# Mutations in a minibinder against a bacterial DUF1698 domain-containing protein

Target, a bacterial DUF1698 domain-containing protein: MSVEREIQELAPWFHNIHLPGGQQTAPDHFIGDFPDFKWQKIQKSIPEDLTGWKVLDIGCNAGFYSVELAKRGAEVVGIDLDDHCLKQAEWVADQFGLNDKITYRKMQVYDLANTEEKFDMVWFVGVFYHLRYPMLALDIISQKVKKHSYFKRFLCLVWRRWIYLMT

Starting binder: LLFSEDSELIILILFENGKATVLIINDDDEEVNMDVTYSDGKLTIKVKDDDGNVTETYELSEEDVADNEYLSNFYKIILVVLRALQ

Co-folded model of the target and the binder:
Amino acid sequence: MSVEREIQELAPWFHNIHLPGGQQTAPDHFIGDFPDFKWQKIQKSIPEDLTGWKVLDIGCNAGFYSVELAKRGAEVVGIDLDDHCLKQAEWVADQFGLNDKITYRKMQVYDLANTEEKFDMVWFVGVFYHLRYPMLALDIISQKVKKHSYFKRFLCLVWRRWIYLMT
Amino acid sequence: LLFSEDSELIILILFENGKATVLIINDDDEEVNMDVTYSDGKLTIKVKDDDGNVTETYELSEEDVADNEYLSNFYKIILVVLRALQ
Repeated sequence: MSVEREIQELAPWFHNIHLPGGQQTAPDHFIGDFPDFKWQKIQKSIPEDLTGWKVLDIGCNAGFYSVELAKRGAEVVGIDLDDHCLKQAEWVADQFGLNDKITYRKMQVYDLANTEEKFDMVWFVGVFYHLRYPMLALDIISQKVKKHSYFKRFLCLVWRRWIYLMT
Repeated sequence: LLFSEDSELIILILFENGKATVLIINDDDEEVNMDVTYSDGKLTIKVKDDDGNVTETYELSEEDVADNEYLSNFYKIILVVLRALQ
């Protein structure tokens, strides 16, 4: 089966992934090259080499950010509740040959409270404004970031509904 | 701070040696870069220009931001993150 046919069978796509063969998963996305245009705004502030880093991608969707971070050498754990998104994300990781770098799990952010794993970076993009208990989620994810004084730590938040939290 | 009620904000927090570097990017690609520390119930916020020079300094308690919904929410988010990462 061609890559183009597999893209169609995994539709609908919210992330437009630029695959190694030059295909795009959602080239006609109504808001443009999403989420690459957001990545372009922030990627220069992320270390170019993440070798030896563990990264948590919360609300990973089809895995755009997981792939970009793994390309920089990170070991990535991506979590989402949507089985369809996780199927897309696993397929995408396979297309890039990143299966050894990226693990996907079906989890919500609150399930992290029952885990002991800690990360050098937490990626929390596009999720906060969908949560019933956003400050609880923030407390939980902040505790998943390593607290070591000798190394840089990252917490990446994307805050869409923050402006409207009180309404 | 450069907030709009209709804007999506991207907030990147880099925590290093008890200091948070916070980058905020809105929908118009306007950026605010700041160093944030927390001590004695107050956030100290040092806003930086593109060259890394401090251009503004704020020292804020929860009471200082209580009347502004956006600043109060920002304060709470940053405080939770900084306390958890200490």

All structures, and all judgments of whether a mutation strengthened, weakened or preserved binding, were computed rather than measured.

1. Y70V+N73W+L85E was predicted to be neutral, so the starting design remained the parent. In the binder's second helix, Asn73 had rested against target Trp162, whereas Trp73 lay on target Met135 and Leu138. Glu85 gave up the leucine's contact with target Val145, and position 70 stayed peripheral. The binder also shifted, and its Ile77 left target Met135 and Trp159, so gains and losses may have cancelled.

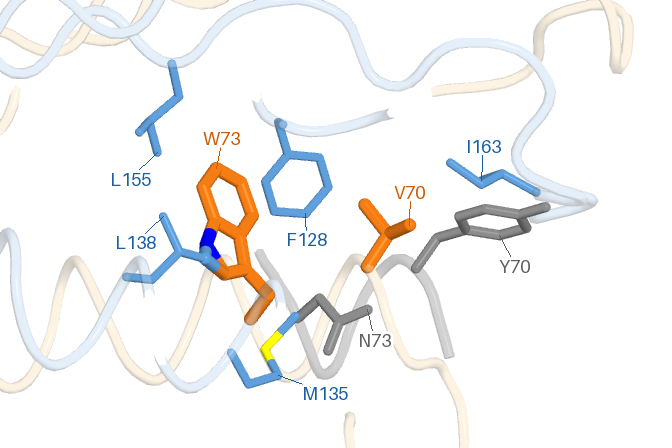
N73W and Y70V near target Met135, Leu138 and Ile163, with the old binder laid onto the new pose (old side chains gray, new orange, target residues blue). In every panel, a dashed line is a polar contact in that particular model; the description keeps to bonds found in a majority of the models.

2. S7A+V80T scored level with the parent and was not kept. Binder loop residue 7 only grazed the target as serine or alanine. Thr80, in the second helix, preserved the valine's contact with target Leu138, probably because the two side chains are alike in size and shape.

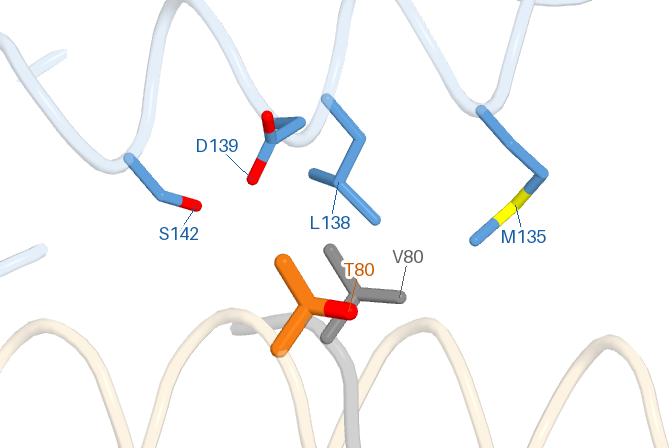
V80T with target Met135, Leu138, Asp139 and Ser142.

3. S7A+L14V+E16M was predicted to impair binding and was discarded. In the parent's first strand, Leu14 had lain against target Lys152 and Phe154, and Glu16 against Lys152. The variant could not be placed reliably on the target, leaving no new contacts to explain the result.

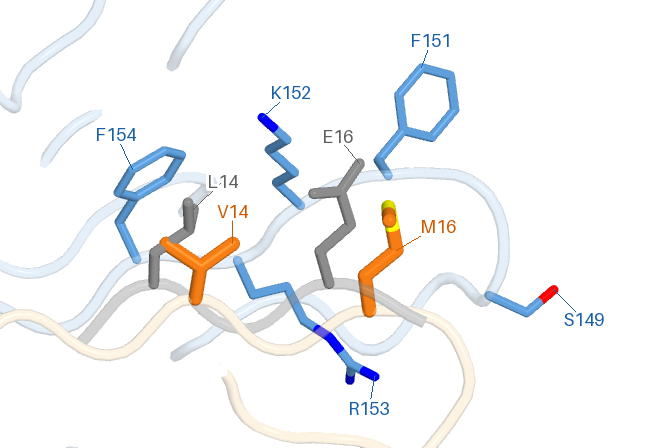
L14V and E16M with target Lys152, Arg153 and Phe154.

4. I10M+L14E had higher predicted affinity and became the parent. Both mutations lay in the binder's first strand. Met10 touched target Lys38 and Ile42, as the isoleucine had. Glu14 retained the leucine's contacts with target Lys152 and Phe154 and added a salt bridge to the lysine, while binder Glu8 gained a hydrogen bond to target Tyr129. The new charge pair was a plausible source of the gain, although neither mutation was tested alone.

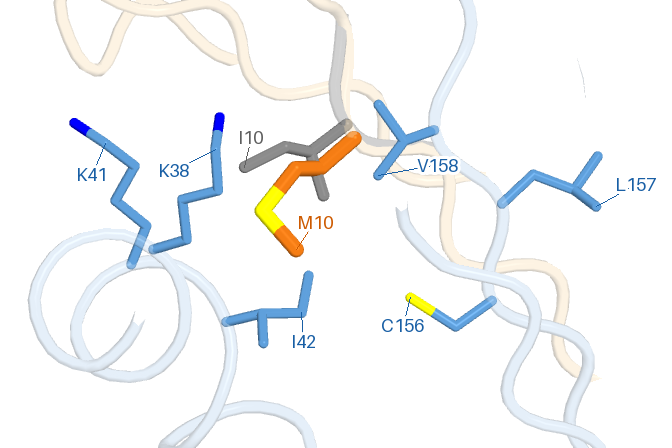
I10M with target Lys38, Lys41, Ile42 and Val158.

5. E8A+I13V+E31D scored far below the parent and was dropped. Binder Glu8 had formed a salt bridge with target Lys38 and contacted Tyr129, Val158 and Arg160; Ala8 hardly reached the target. Val13 kept the backbone hydrogen bond to target Leu155, and binder residue 31 had no stable contact either way. Removing the long acidic side chain at position 8 was the likeliest cause, though contacts elsewhere also changed.

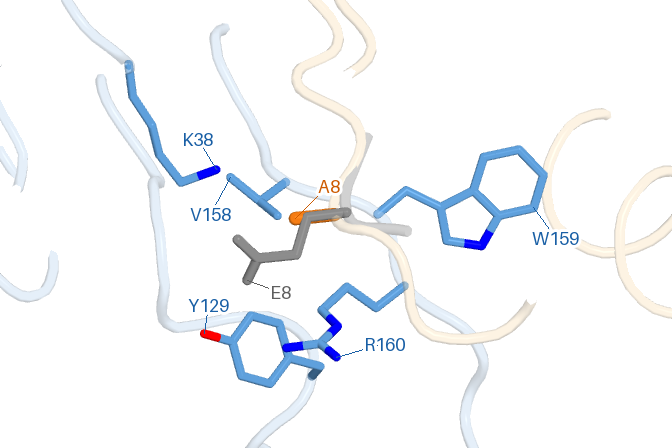
E8A with target Lys38, Tyr129, Val158 and Arg160.

6. For I24D+V80Y, the predicted effect was strongly negative, and the parent was retained. Binder Val80 had sat against target Leu138 and Asp139, while Ile24, in the second strand, had no lasting target contact. No dependable model of the complex emerged. Tyrosine may have crowded the helix interface, or aspartate may have disturbed the binder's own fold.

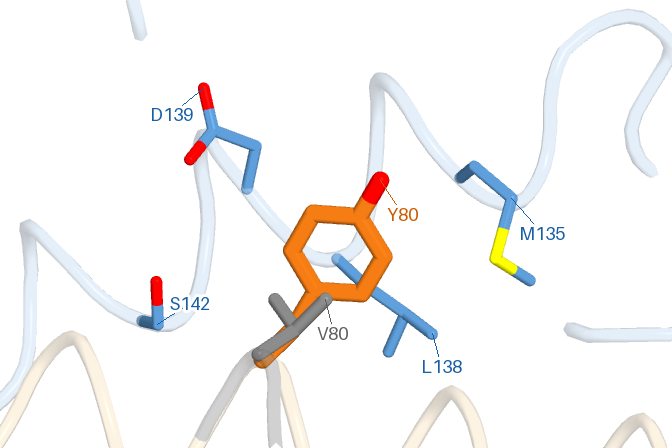
V80Y with target Met135, Leu138, Asp139 and Ser142.

7. S7A+E14D lowered predicted affinity and was not adopted. Binder Glu14 had engaged target Lys152 and Phe154, whereas Asp14 only brushed Lys152 and Arg153. Binder Val81 also lost contact with target Leu138. Because Ala7 remained peripheral and had been tolerated in variant 2, the shorter side chain at position 14 was the more probable cause, despite its unchanged charge.

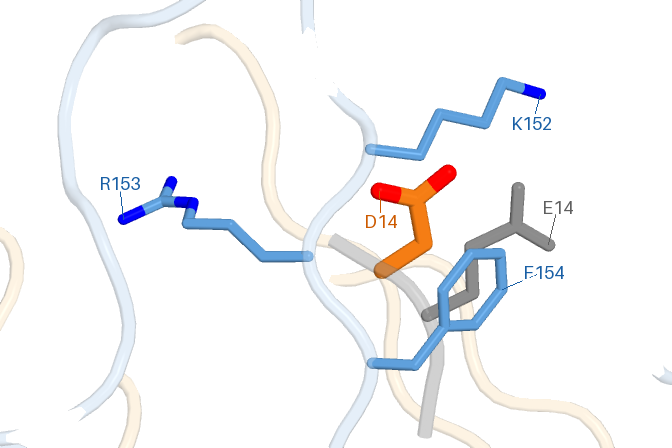
E14D with target Lys152, Arg153 and Phe154.

8. L12M+F15Q+L85Y was predicted to be deleterious and was set aside. Binder Leu12 had nestled among target Ile42, Ser45, Ile46, Phe154 and Cys156; Met12 kept only Ser45 and Ile46. Gln15 held the backbone hydrogen bond to target Arg153 but lost the phenylalanine's packing there. Tyr85 reached target Lys147 as well as Val145. Poorer nonpolar packing along the first strand could explain the decline, but the mutations were not separated.

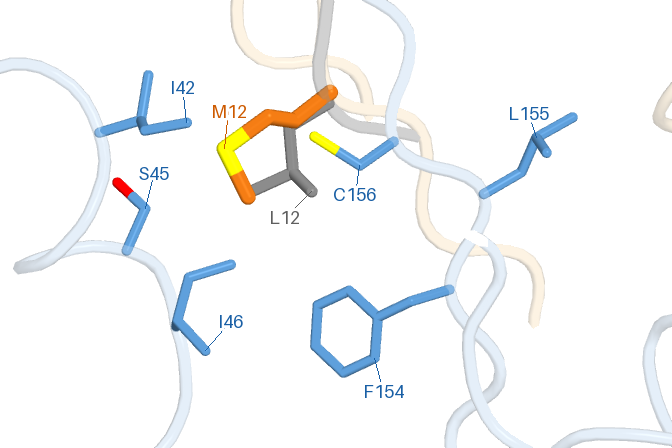
L12M with target Ile42, Ser45, Ile46, Phe154 and Cys156.

9. L1F+E5P+M10I left predicted affinity about the same, and the parent stood. Near the binder's N-terminus, Phe1 gained a contact with target Thr167, and Pro5 lost the glutamate's contact with target Ile163. The restored Ile10 lay against target Lys41 and Ile42. Tolerance of this reversion suggested that L14E had mattered more in variant 4, unless the loop mutations masked a loss.

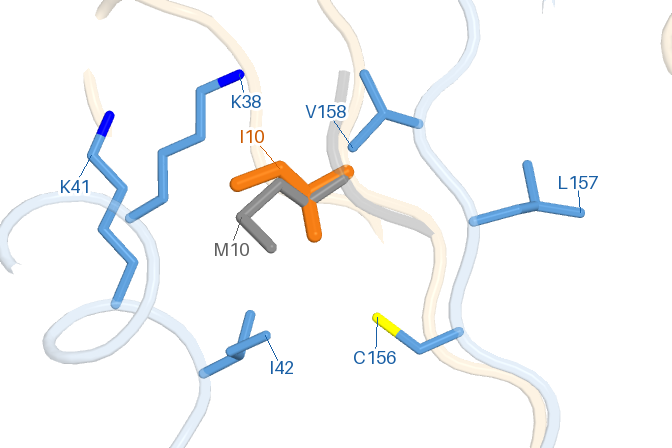
M10I with target Lys38, Lys41 and Ile42.

10. M10E+L23V+L71I was predicted to impair binding severely and was rejected. Binder Glu10 kept the methionine's contacts with target Lys38 and Ile42, reached Val158 and even formed a salt bridge with Lys38. Val23 lost the leucine's faint contacts with target Ile42 and Ser45, and Ile71 no longer met target Leu165. The cost of placing a charge among nonpolar side chains may have outweighed the salt bridge, and the lost packing may have contributed.

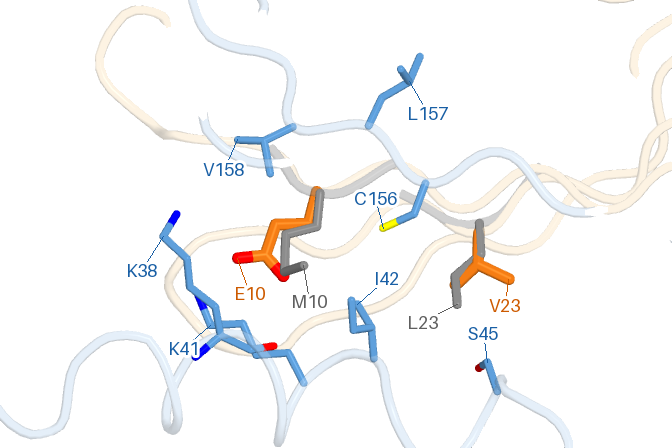
M10E and L23V with target Lys38, Ile42, Ser45 and Val158.

11. S7D+L9Q+E14D scored below the parent and was not carried forward. Binder Asp7 stayed peripheral, and Gln9 preserved the backbone hydrogen bond to target Trp159. This time Asp14 retained its packing and the salt bridge to target Lys152, so the mutated residues' contacts did not explain the result. Elsewhere, binder Glu16 left Lys152 and Val81 again left target Leu138. Both Asp14 variants thus fell behind, with or without the bridge.

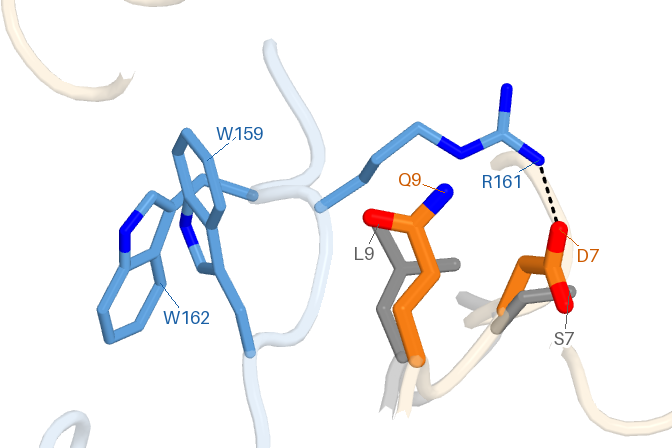
L9Q and S7D with target Trp159, Arg161 and Trp162.

12. L9I+D29N had no appreciable predicted effect, leaving the parent unchanged. Binder Ile9 kept the backbone bond to target Trp159 and added packing against it. In the third strand, Asn29 replaced the aspartate's salt bridge to target Lys41 with a hydrogen bond, which may have sufficed. As in variant 9, the bond from binder Glu8 to target Tyr129 disappeared without evident cost.

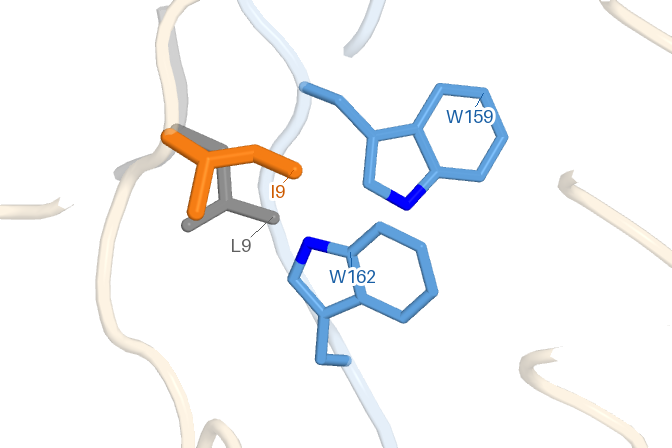
L9I with target Trp159 and Trp162.

13. S7Q+N73E+L85V was predicted to be beneficial and became the parent. Where binder Asn73 had touched target Trp162, Glu73 lay against Trp159 and formed a hydrogen bond with it. Val85 maintained the contact with target Val145, and Gln7 stayed at the margin. A carboxylate can accept a hydrogen bond from a tryptophan ring, making Glu73 a plausible contributor, although its effect was not isolated.

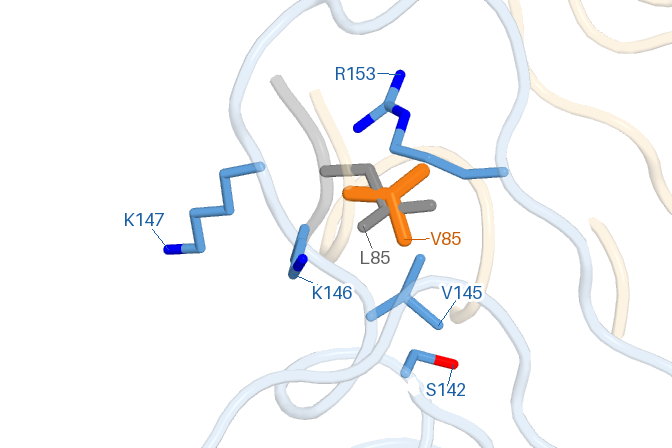
L85V with target Ser142, Val145 and Lys147.

14. With Q7R+D27T+F74L, predicted affinity was lower, and the parent was kept. Binder Arg7 gained a backbone hydrogen bond to target Arg161, residue 27 still only skimmed target Lys41, and residue 74 had no persistent contact. Binder Ile25 lost its contact with target Ile42. These changes offered no clear explanation, though adding positive charge and removing negative charge near basic target residues may have been unfavorable.

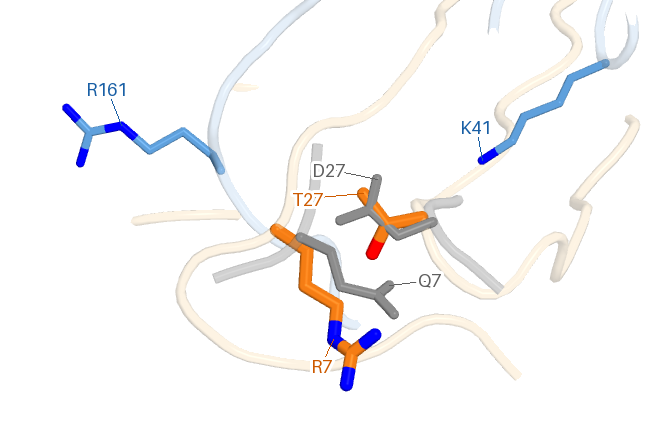
Q7R and D27T with target Lys41 and Arg161.

15. I13L+Y70F+Q86L scored above the parent and was adopted. Binder Leu13 added packing against target Leu155 to the existing backbone bond. Phe70 kept the tyrosine's contact with target Arg161 and also reached Trp159, while the terminal Leu86 came just within reach of target Arg153. Nearby, binder Ile11 and Phe15 gained contacts with target Trp159 and Phe154, respectively. Closer nonpolar packing probably underlay the gain, which could not be assigned to one mutation.

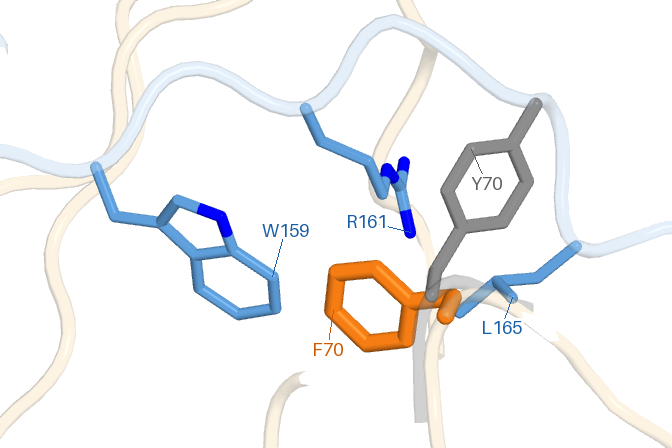
Y70F with target Trp159, Arg161 and Leu165.

The best design came from variant 15, carried S7Q+I10M+I13L+L14E+Y70F+N73E+L85V+Q86L, and had far higher predicted affinity than the starting binder.

Final binder: LLFSEDQELMILLEFENGKATVLIINDDDEEVNMDVTYSDGKLTIKVKDDDGNVTETYELSEEDVADNEFLSEFYKIILVVLRAVL

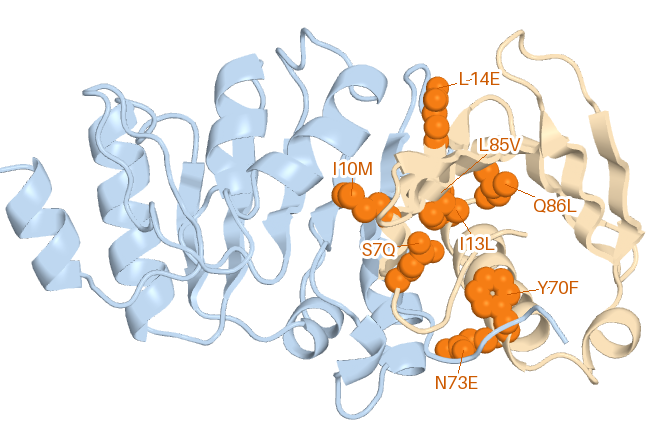
The final complex, with the target pale blue, the binder pale orange and side chains that differ from the start as orange spheres.

Overall, the predictions favored a binder strand whose residues 9, 11, 13 and 15 paired through the backbone with target Trp159, Leu157, Leu155 and Arg153. Its preferred side chains were mostly nonpolar: methionine or isoleucine at 10 against target Ile42, leucine at 12 against Ile46 and Phe154, leucine at 13 against Leu155, and phenylalanine at 15 against Arg153. Glutamates at binder positions 8 and 14 complemented target Lys38 and Lys152, and either aspartate or asparagine at 29 served for target Lys41.

In the binder's second helix, the predictions favored Phe70 and Glu73 beside target Trp159, with aliphatic residues at 77, 80, 81, 84 and 85 along the target surface around Leu138, Ser142 and Val145. They disfavored variants with shortened side chains at 8 or 14, a charge at 10, methionine at 12 with glutamine at 15, tyrosine at 80 with aspartate at 24, or more positive loops near the target's basic residues. Since every variant combined mutations, these preferences for individual positions remained inferences.